# Editing a nanobody against a Paenibacillus ABM domain-containing protein

The starting design is a 126-residue nanobody (VHH) that lies across the strands of an ABM domain-containing protein from Paenibacillus. No experiments were used, so all structures and binding effects here are computational predictions.

Target: MFVKMYIYHVNLTRIAEYEKIMERADKLYKRYVNYELFYMESEEDPGKFIEVQTYASEELYEIGHKLINKDPEFMDLYQSFEAVLAPHNKEIHEETLRDH

Starting binder: QVQLVESGGGLVQAGGSLRLSCAASGRTDGLDIMGWFRQAPGKEREIVGAIEWDDGITYYADSVRGRVTISRDYAQNTVYLQMNSLKPEDTAVYYCAAIVTEYDDDGGDPEAVLYWGQGTQVTVSS

Folding the sequences together gives this model.
Amino acid sequence: MFVKMYIYHVNLTRIAEYEKIMERADKLYKRYVNYELFYMESEEDPGKFIEVQTYASEELYEIGHKLINKDPEFMDLYQSFEAVLAPHNKEIHEETLRDH
Amino acid sequence: QVQLVESGGGLVQAGGSLRLSCAASGRTDGLDIMGWFRQAPGKEREIVGAIEWDDGITYYADSVRGRVTISRDYAQNTVYLQMNSLKPEDTAVYYCAAIVTEYDDDGGDPEAVLYWGQGTQVTVSS
């Protein structure tokens, strides 16, 4: 199993918009790769999210994302995602995780 | 290496409660995040929730939010999943997961490594 994990902060007034962006992202990704998407808001820190993407292999991730990056919708989607991040904390913590 | 051992699974009636435990052992000094996944028969493994190890910040999947609580015993390297108001759809194998930051002997960049437990069965009957 190959896992991508992200932690970031969403603008509290735009969480509904963030959820729609995640739905759009899931639809786009599933055109090109078989994966699962999970995202969860922190109980203690409103607007803080952990996002987890699981893939059967790193190769499937790499092949799928080469195609996703060429889709014209991807750039629009990425810009929309950046726009809903918290205005004072736009940092995205990213980890690439492989099973041991 | 890190080893994860789950316990506390079993058979419970709908509306009941269970508390799962997962003890991490071995090289746990880089323990960063612990969490719980579950896999029902014929379904993909799905996240239940997670806890950031140092500051105790928790996250819950919408399907279980309000019914589960994740906590930890920092000194014992143990995470807990308290499940309440259990439903038949909560029937699954529950897996503990841990993300551990590990360093190379030669001082290379740290690497995050994912470890899985063997799973514990939870069965919720009507």
């Amino acid at each position: 199993m190959f896992v991508k994990m992200y932690i970031y902060h969403v603008n509290l007034t735009r969480i509904a918009e963030y959820e729609k962006i995640m739905e759009r992202a899931d639809k786009l990704y599933k055109r090109y790769v078989n994966y699962e998407l999970f995202y969860m808001e922190s109980e203690e820190d409103p607007g803080k999210f952990i996002e987890v993407q699981t893939y059967a292999s790193e190769e499937l991730y790499e092949i799928g994302h080469k195609l996703i990056n060429k889709d014209p919708e991807f750039m629009d989607l990425y810009q929309s995602f950046e726009a809903v991040l918290a205005p004072h904390n736009k940092e995205i913590h990213e980890e690439t995780l492989r099973d041991h | 290496q890190v080893q994860l051992v789950e316990s506390g699974g079993g058979l419970v009636q709908a509306g009941g409660s269970l508390r799962l435990s997962c003890a991490a052992s071995g090289r746990t000094d880089g323990l960063d995040i612990m969490g719980w996944f579950r896999q029902a028969p014929g379904k993909e493994r799905e996240i239940v929730g997670a806890i950031e190890w140092d500051d105790g910040i928790t996250y819950y999947a919408d399907s279980v939010r309000g019914r589960v609580t994740i906590s930890r015993d920092y000194a014992q390297n143990t995470v807990y999943l308290q499940m309440n108001s259990l439903k038949p759809e909560d029937t699954a194998v529950y897996y503990c997961a841990a993300i551990v930051t590990e360093y190379d002997d030669d001082g290379g960049d740290p690497e995050a490594v994912l470890y899985w437990g063997q799973g514990t069965q939870v069965t919720v009957s009507s």

Numbering runs sequentially along each chain and follows no antibody scheme.

In the binder's CDR2, Y59 rests on target M40, S42, F49 and I50, T58 hydrogen-bonds along the target's S42–E44 loop, and E52 forms a salt bridge with target K48. Binder I33 in CDR1 and I99 in CDR3 meet target M5, while binder V113, L114 and Y115 gather around target H100. From the framework, binder I47 covers target F38 and M40.

Every edit is to the binder. Each mutant is made from, and compared with, the parent: the best design so far.

## G56->D and V113->F

Problem: Would G56->D with V113->F disrupt binding to the target?

Solution: Yes, severe disruption is predicted, with no reliable bound pose. In the parent, G56 in CDR2 grazes target E44 and V113 leans on target H100. Aspartate may repel the glutamate, or phenylalanine may be too bulky, but the pair cannot tell us which.

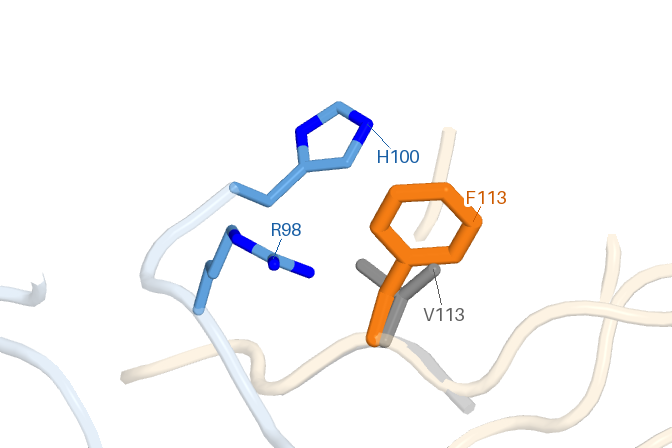
V113->F beside target R98 and H100, with the old side chain gray, the new one orange and target residues blue. Only one of the repeated predictions is pictured each time, with dashes for its possible hydrogen bonds; the text counts only contacts that most of the models share.

## Y115->Q

Problem: Would you expect Y115->Q to destabilise the complex?

Solution: Yes, the complex is likely destabilised. The tyrosine lies against target H100, which glutamine only brushes. New hydrogen bonds, from binder E102 to target H100 and between the backbones of binder L114 and target R98, apparently cannot make up for the lost ring contact.

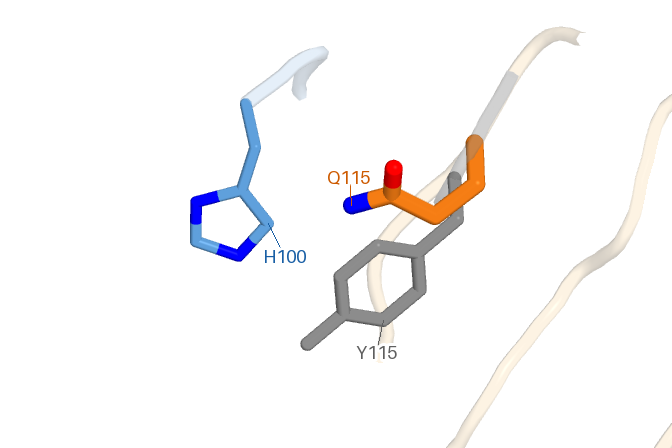
Y115->Q beside target H100.

## I57->A and Y59->V

Problem: Give a verdict on I57->A with Y59->V: tighter, looser or the same?

Solution: Much looser in the prediction, with no trustworthy placement. I57 in CDR2 only skims target S42, E44 and K48, whereas Y59 spreads over the patch around target M40 and I50. Shrinking the tyrosine is the likelier cause, though the edits are not separated.

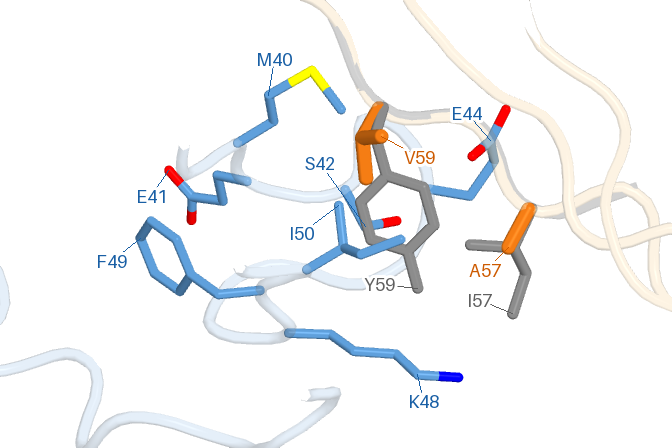
I57->A and Y59->V on the parent's pose, with target M40, S42, E44, K48, F49 and I50.

## I57->S and T58->I

Problem: Would I57->S with T58->I disrupt binding?

Solution: Yes, predicted binding suffers badly, and the pose becomes uncertain. T58 bonds to the target's S42–E44 loop through its backbone and also offers target E44 a hydroxyl. Isoleucine puts a nonpolar group beside that charge, while serine removes bulk at position 57. Either could unsettle CDR2.

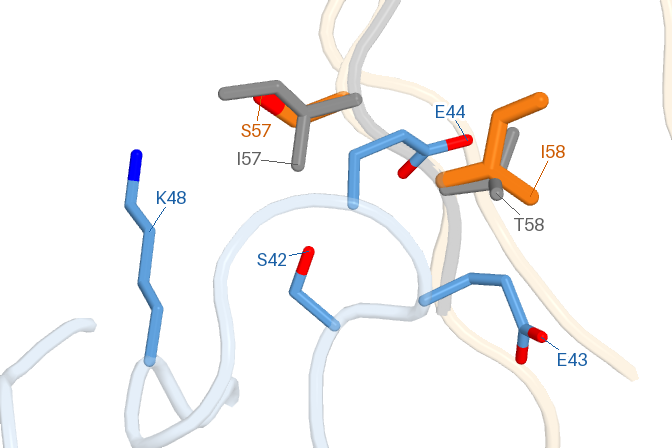
I57->S and T58->I on the parent's pose, with target S42, E43, E44 and K48.

## T58->R

Problem: Would you expect T58->R to destabilise the complex?

Solution: No, the complex is likely stabilised. Arginine keeps the backbone hydrogen bonds to target E43 and E44, lies along E43, and replaces threonine's side-chain hydrogen bond to E44 with a salt bridge. Pairing charges with this acidic loop seems to outweigh the loss of hydrogen bonds from position 58 to target S42 and from binder R65 to target E41. This mutant becomes the parent.

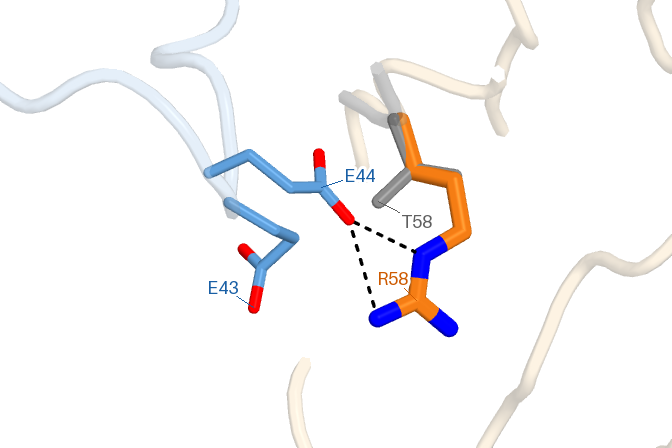
T58->R beside target E43 and E44.

## R58->N and Y59->V

Problem: Is binding tighter, looser or the same with R58->N and Y59->V?

Solution: Far looser, by prediction, and no dependable pose emerges. Neutral asparagine cannot form the salt bridge to target E44, and valine is too short to cover the stretch from target M40 to I50 as tyrosine does. Both losses may contribute.

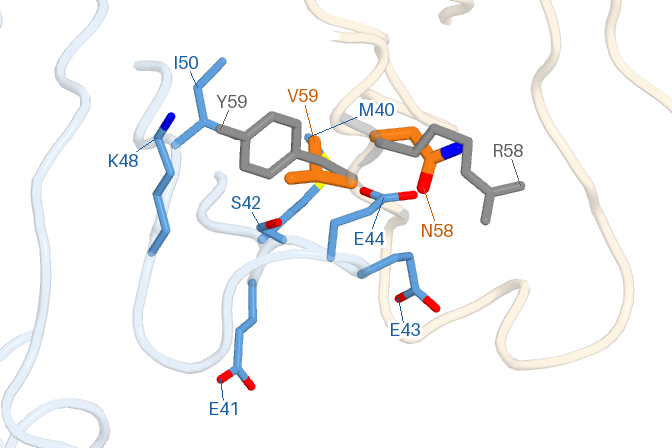
R58->N and Y59->V on the parent's pose, with target M40, S42, E43, E44 and I50.

## Y59->E and A112->F

Problem: Would Y59->E with A112->F disrupt binding?

Solution: Yes, the predicted disruption is large, leaving no credible arrangement. Glutamate brings a charge to the largely nonpolar patch that Y59 covers. In CDR3, A112 lightly touches target E95, T96 and L97, where phenylalanine may not fit. Neither edit can be blamed alone.

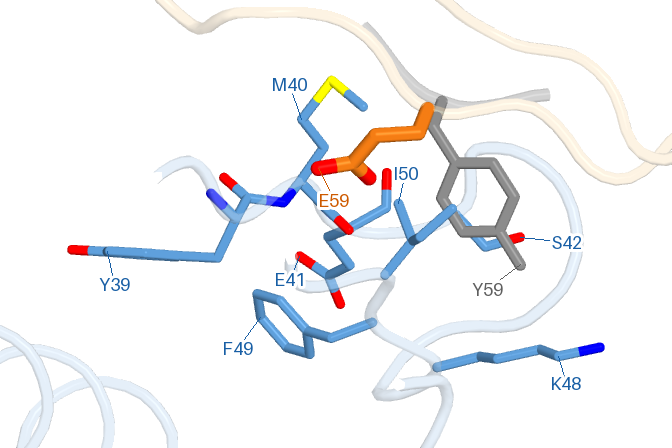
Y59->E on the parent's pose, with target M40, E41, S42, F49 and I50.

## Y59->M

Problem: Would you expect Y59->M to destabilise the complex?

Solution: Yes, it is likely destabilised greatly, with no well-defined pose. The parent's tyrosine contacts target M40, E41, S42, F49 and I50. Methionine is hydrophobic but slim and flexible, so this lone edit suggests that hydrophobicity is not enough.

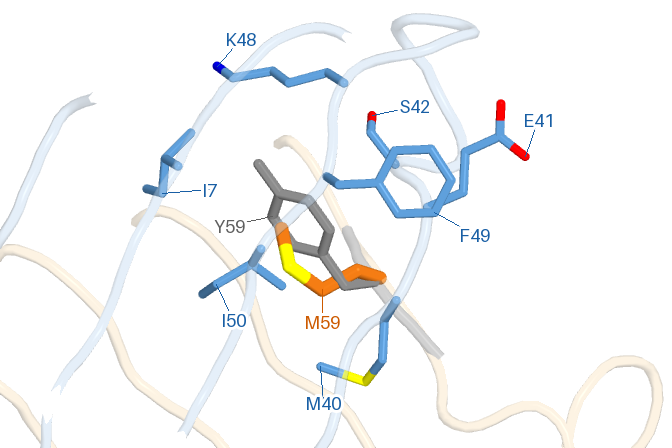
Y59->M on the parent's pose, with target I7, M40, S42, F49 and I50.

## Y59->L

Problem: Give a verdict on Y59->L: tighter, looser or the same?

Solution: Much looser is the prediction, again without a reliable pose. Leucine is bulky and nonpolar, yet lacks tyrosine's reach, flat face and hydroxyl. The surface around target M40 and I50 appears to need a broad ring.

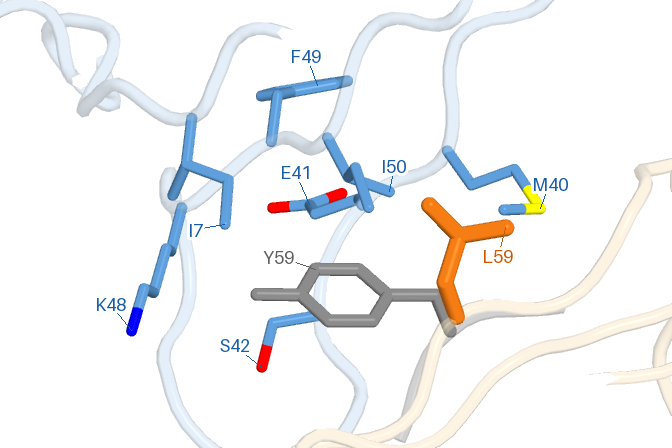
Y59->L on the parent's pose, with target I7, M40, S42, F49 and I50.

## R58->K and L114->W

Problem: Would R58->K with L114->W disrupt binding?

Solution: Yes, predicted binding weakens, although the local contacts look good. Lysine forms salt bridges with both target E43 and E44, and tryptophan extends leucine's contact with target V3 to M1 and V52.

The cost may lie elsewhere. Binder E44, E46 and Y59 lose touch with target E36, F38 and F49 respectively, and binder D62 approaches the like-charged target E19. Binder F37 gains contact with target F38 and binder R45 pairs with target E36, but the rearrangement seems unfavorable overall.

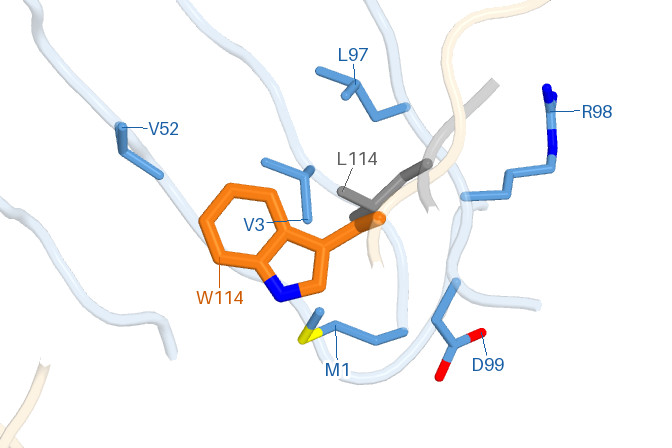
L114->W among target M1, V3, V52, L97 and R98.

## D55->S and V113->R

Problem: Would you expect D55->S with V113->R to destabilise the complex?

Solution: No, it is likely stabilised, though the contacts do not explain why. Position 55 in CDR2 has no steady partner before or after, R113 rests on target H100 as valine did, and binder R58 loses some packing against target E43. Both edits make the binder less negative, which may suit this acidic target. They are carried forward together in the new parent.

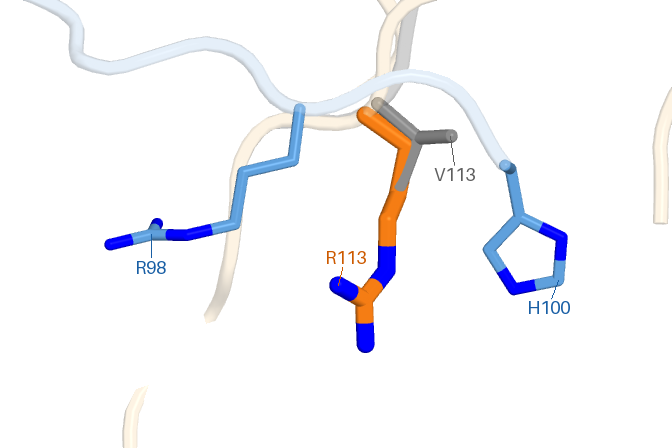
V113->R beside target R98 and H100.

## I57->Y

Problem: Does I57->Y make binding tighter, looser or the same?

Solution: About the same, as modelled. Isoleucine's glancing contacts give way to a ring lying against target E44 and D45, but binder Y59 loses contact with target F49. Gain and loss may cancel, and the parent keeps I57.

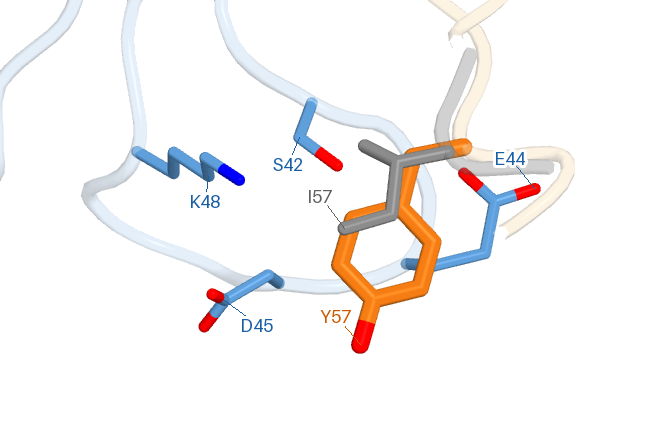
I57->Y near target S42, E44, D45 and K48.

## R58->T

Problem: Would R58->T disrupt binding?

Solution: Yes, binding is predicted to weaken. The backbone bonds to target E43 and E44 survive, but the salt bridge to E44 reverts to an ordinary hydrogen bond. This reversal supports the value of arginine's charge.

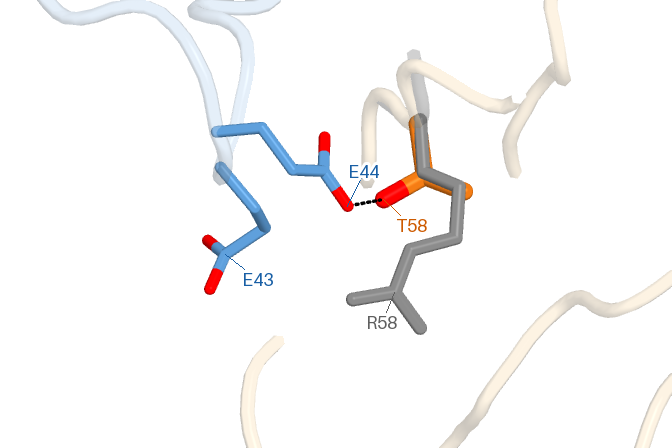
R58->T beside target E43 and E44.

## E52->Y and I99->T

Problem: Would you expect E52->Y with I99->T to destabilise the complex?

Solution: Yes, a large loss of stability is likely, and the binder cannot be placed with confidence. Tyrosine gives up the salt bridge to target K48, while the smaller, polar threonine is probably a poorer partner than isoleucine for target M5 and L97. Their separate costs are unknown.

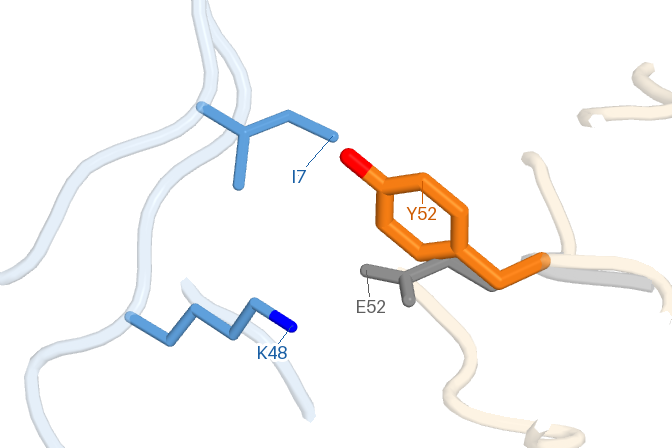
E52->Y on the parent's pose, with target I7 and K48.

## I33->K and A112->P

Problem: Give a verdict on I33->K with A112->P: tighter, looser or the same?

Solution: Tighter, in the prediction. Lysine keeps the contact with target M5, presumably through its carbon chain, and adds positive charge. Proline settles against target E95 and L97, which alanine only brushed, and may stiffen CDR3. Binder Y59 loses target F49, yet the pair wins and both edits enter the parent.

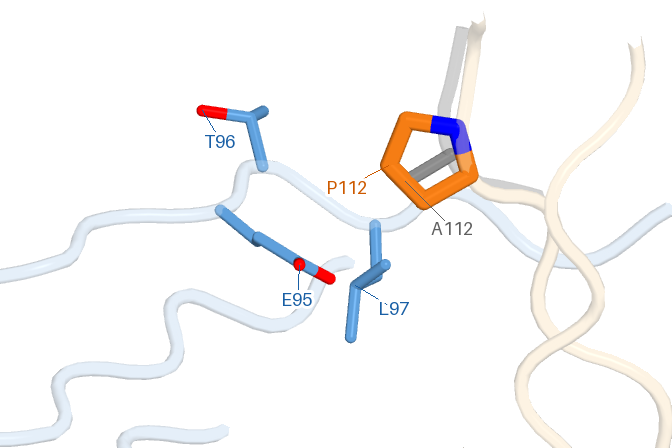
A112->P beside target E95, T96 and L97.

## Y59->W and Y115->A

Problem: Would Y59->W with Y115->A disrupt binding?

Solution: Yes, predicted binding is weaker, though a pose remains. Tryptophan keeps tyrosine's contacts with target M40, E41, S42 and I50 and adds K48, consistent with a preference for rings here. Alanine nearly loses target H100, and binder E102 again hydrogen-bonds to that histidine. The resemblance to Y115->Q points to position 115, without clearing the tryptophan.

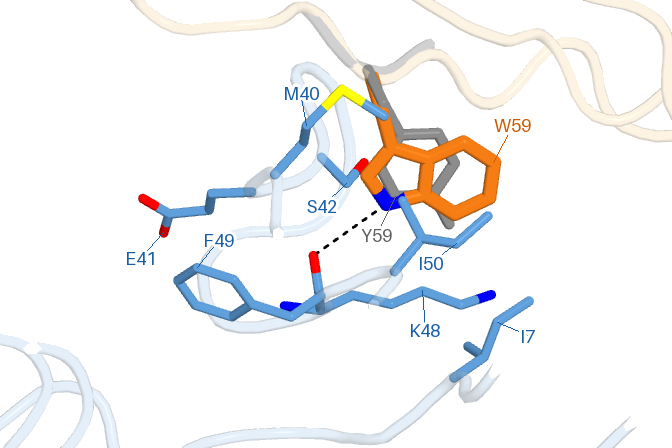
Y59->W among target M40, E41, S42, K48 and I50.

## K33->V and P112->A

Problem: Would you expect K33->V with P112->A to destabilise the complex?

Solution: Yes, it is likely destabilised. The short valine scarcely reaches target M5, and alanine holds target E95 but lets go of L97. Binder Y59 regains target F49, which apparently does not offset the thinner packing. The parent stands.

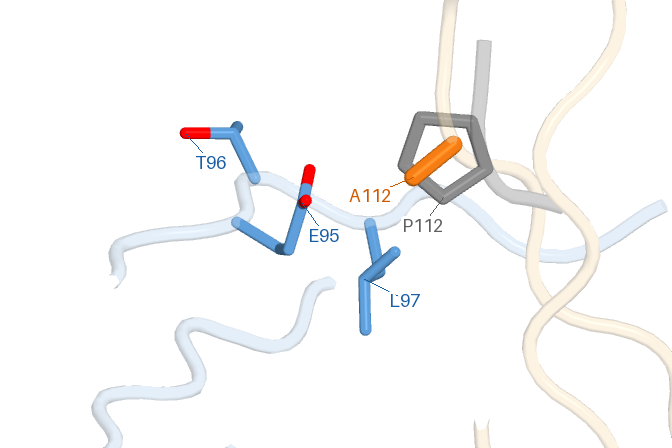
P112->A beside target E95, T96 and L97.

## What this target wants from a binder

The best design carries I33->K, D55->S, T58->R, A112->P and V113->R. It has a confidently modelled interface and is predicted to bind far better than the start.

Final binder: QVQLVESGGGLVQAGGSLRLSCAASGRTDGLDKMGWFRQAPGKEREIVGAIEWDSGIRYYADSVRGRVTISRDYAQNTVYLQMNSLKPEDTAVYYCAAIVTEYDDDGGDPEPRLYWGQGTQVTVSS

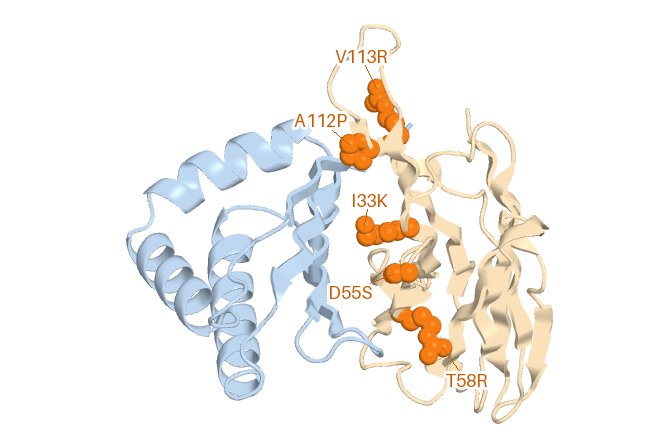
The final complex, with the target pale blue, the binder pale orange and side chains that differ from the start as orange spheres.

The predictions favor a CDR2 with an aromatic ring at position 59, over target M40 and I50, and arginine at 58, paired with target E44 while its backbone bonds to the loop. Tyrosine is the best-supported ring.

In CDR3 they favor tyrosine at 115 against target H100, and leucine at 114, which meets target V3 and L97 and bonds through its backbone to target R98 and H100. Binder P112 with K33, and S55 with R113, are supported only as pairs, suggesting a liking for closer packing near target L97 and less negative charge. Binder E52, opposite target K48, and I99, against target M5 and L97, are worth keeping, although they were only changed together.

The predictions argue against non-aromatic side chains at 59, giving up the arginine at 58 and trimming the ring at 115. Extra bulk deserves caution too: the mutants with Y57 or W114 add local contacts, lose others, and bring no predicted gain.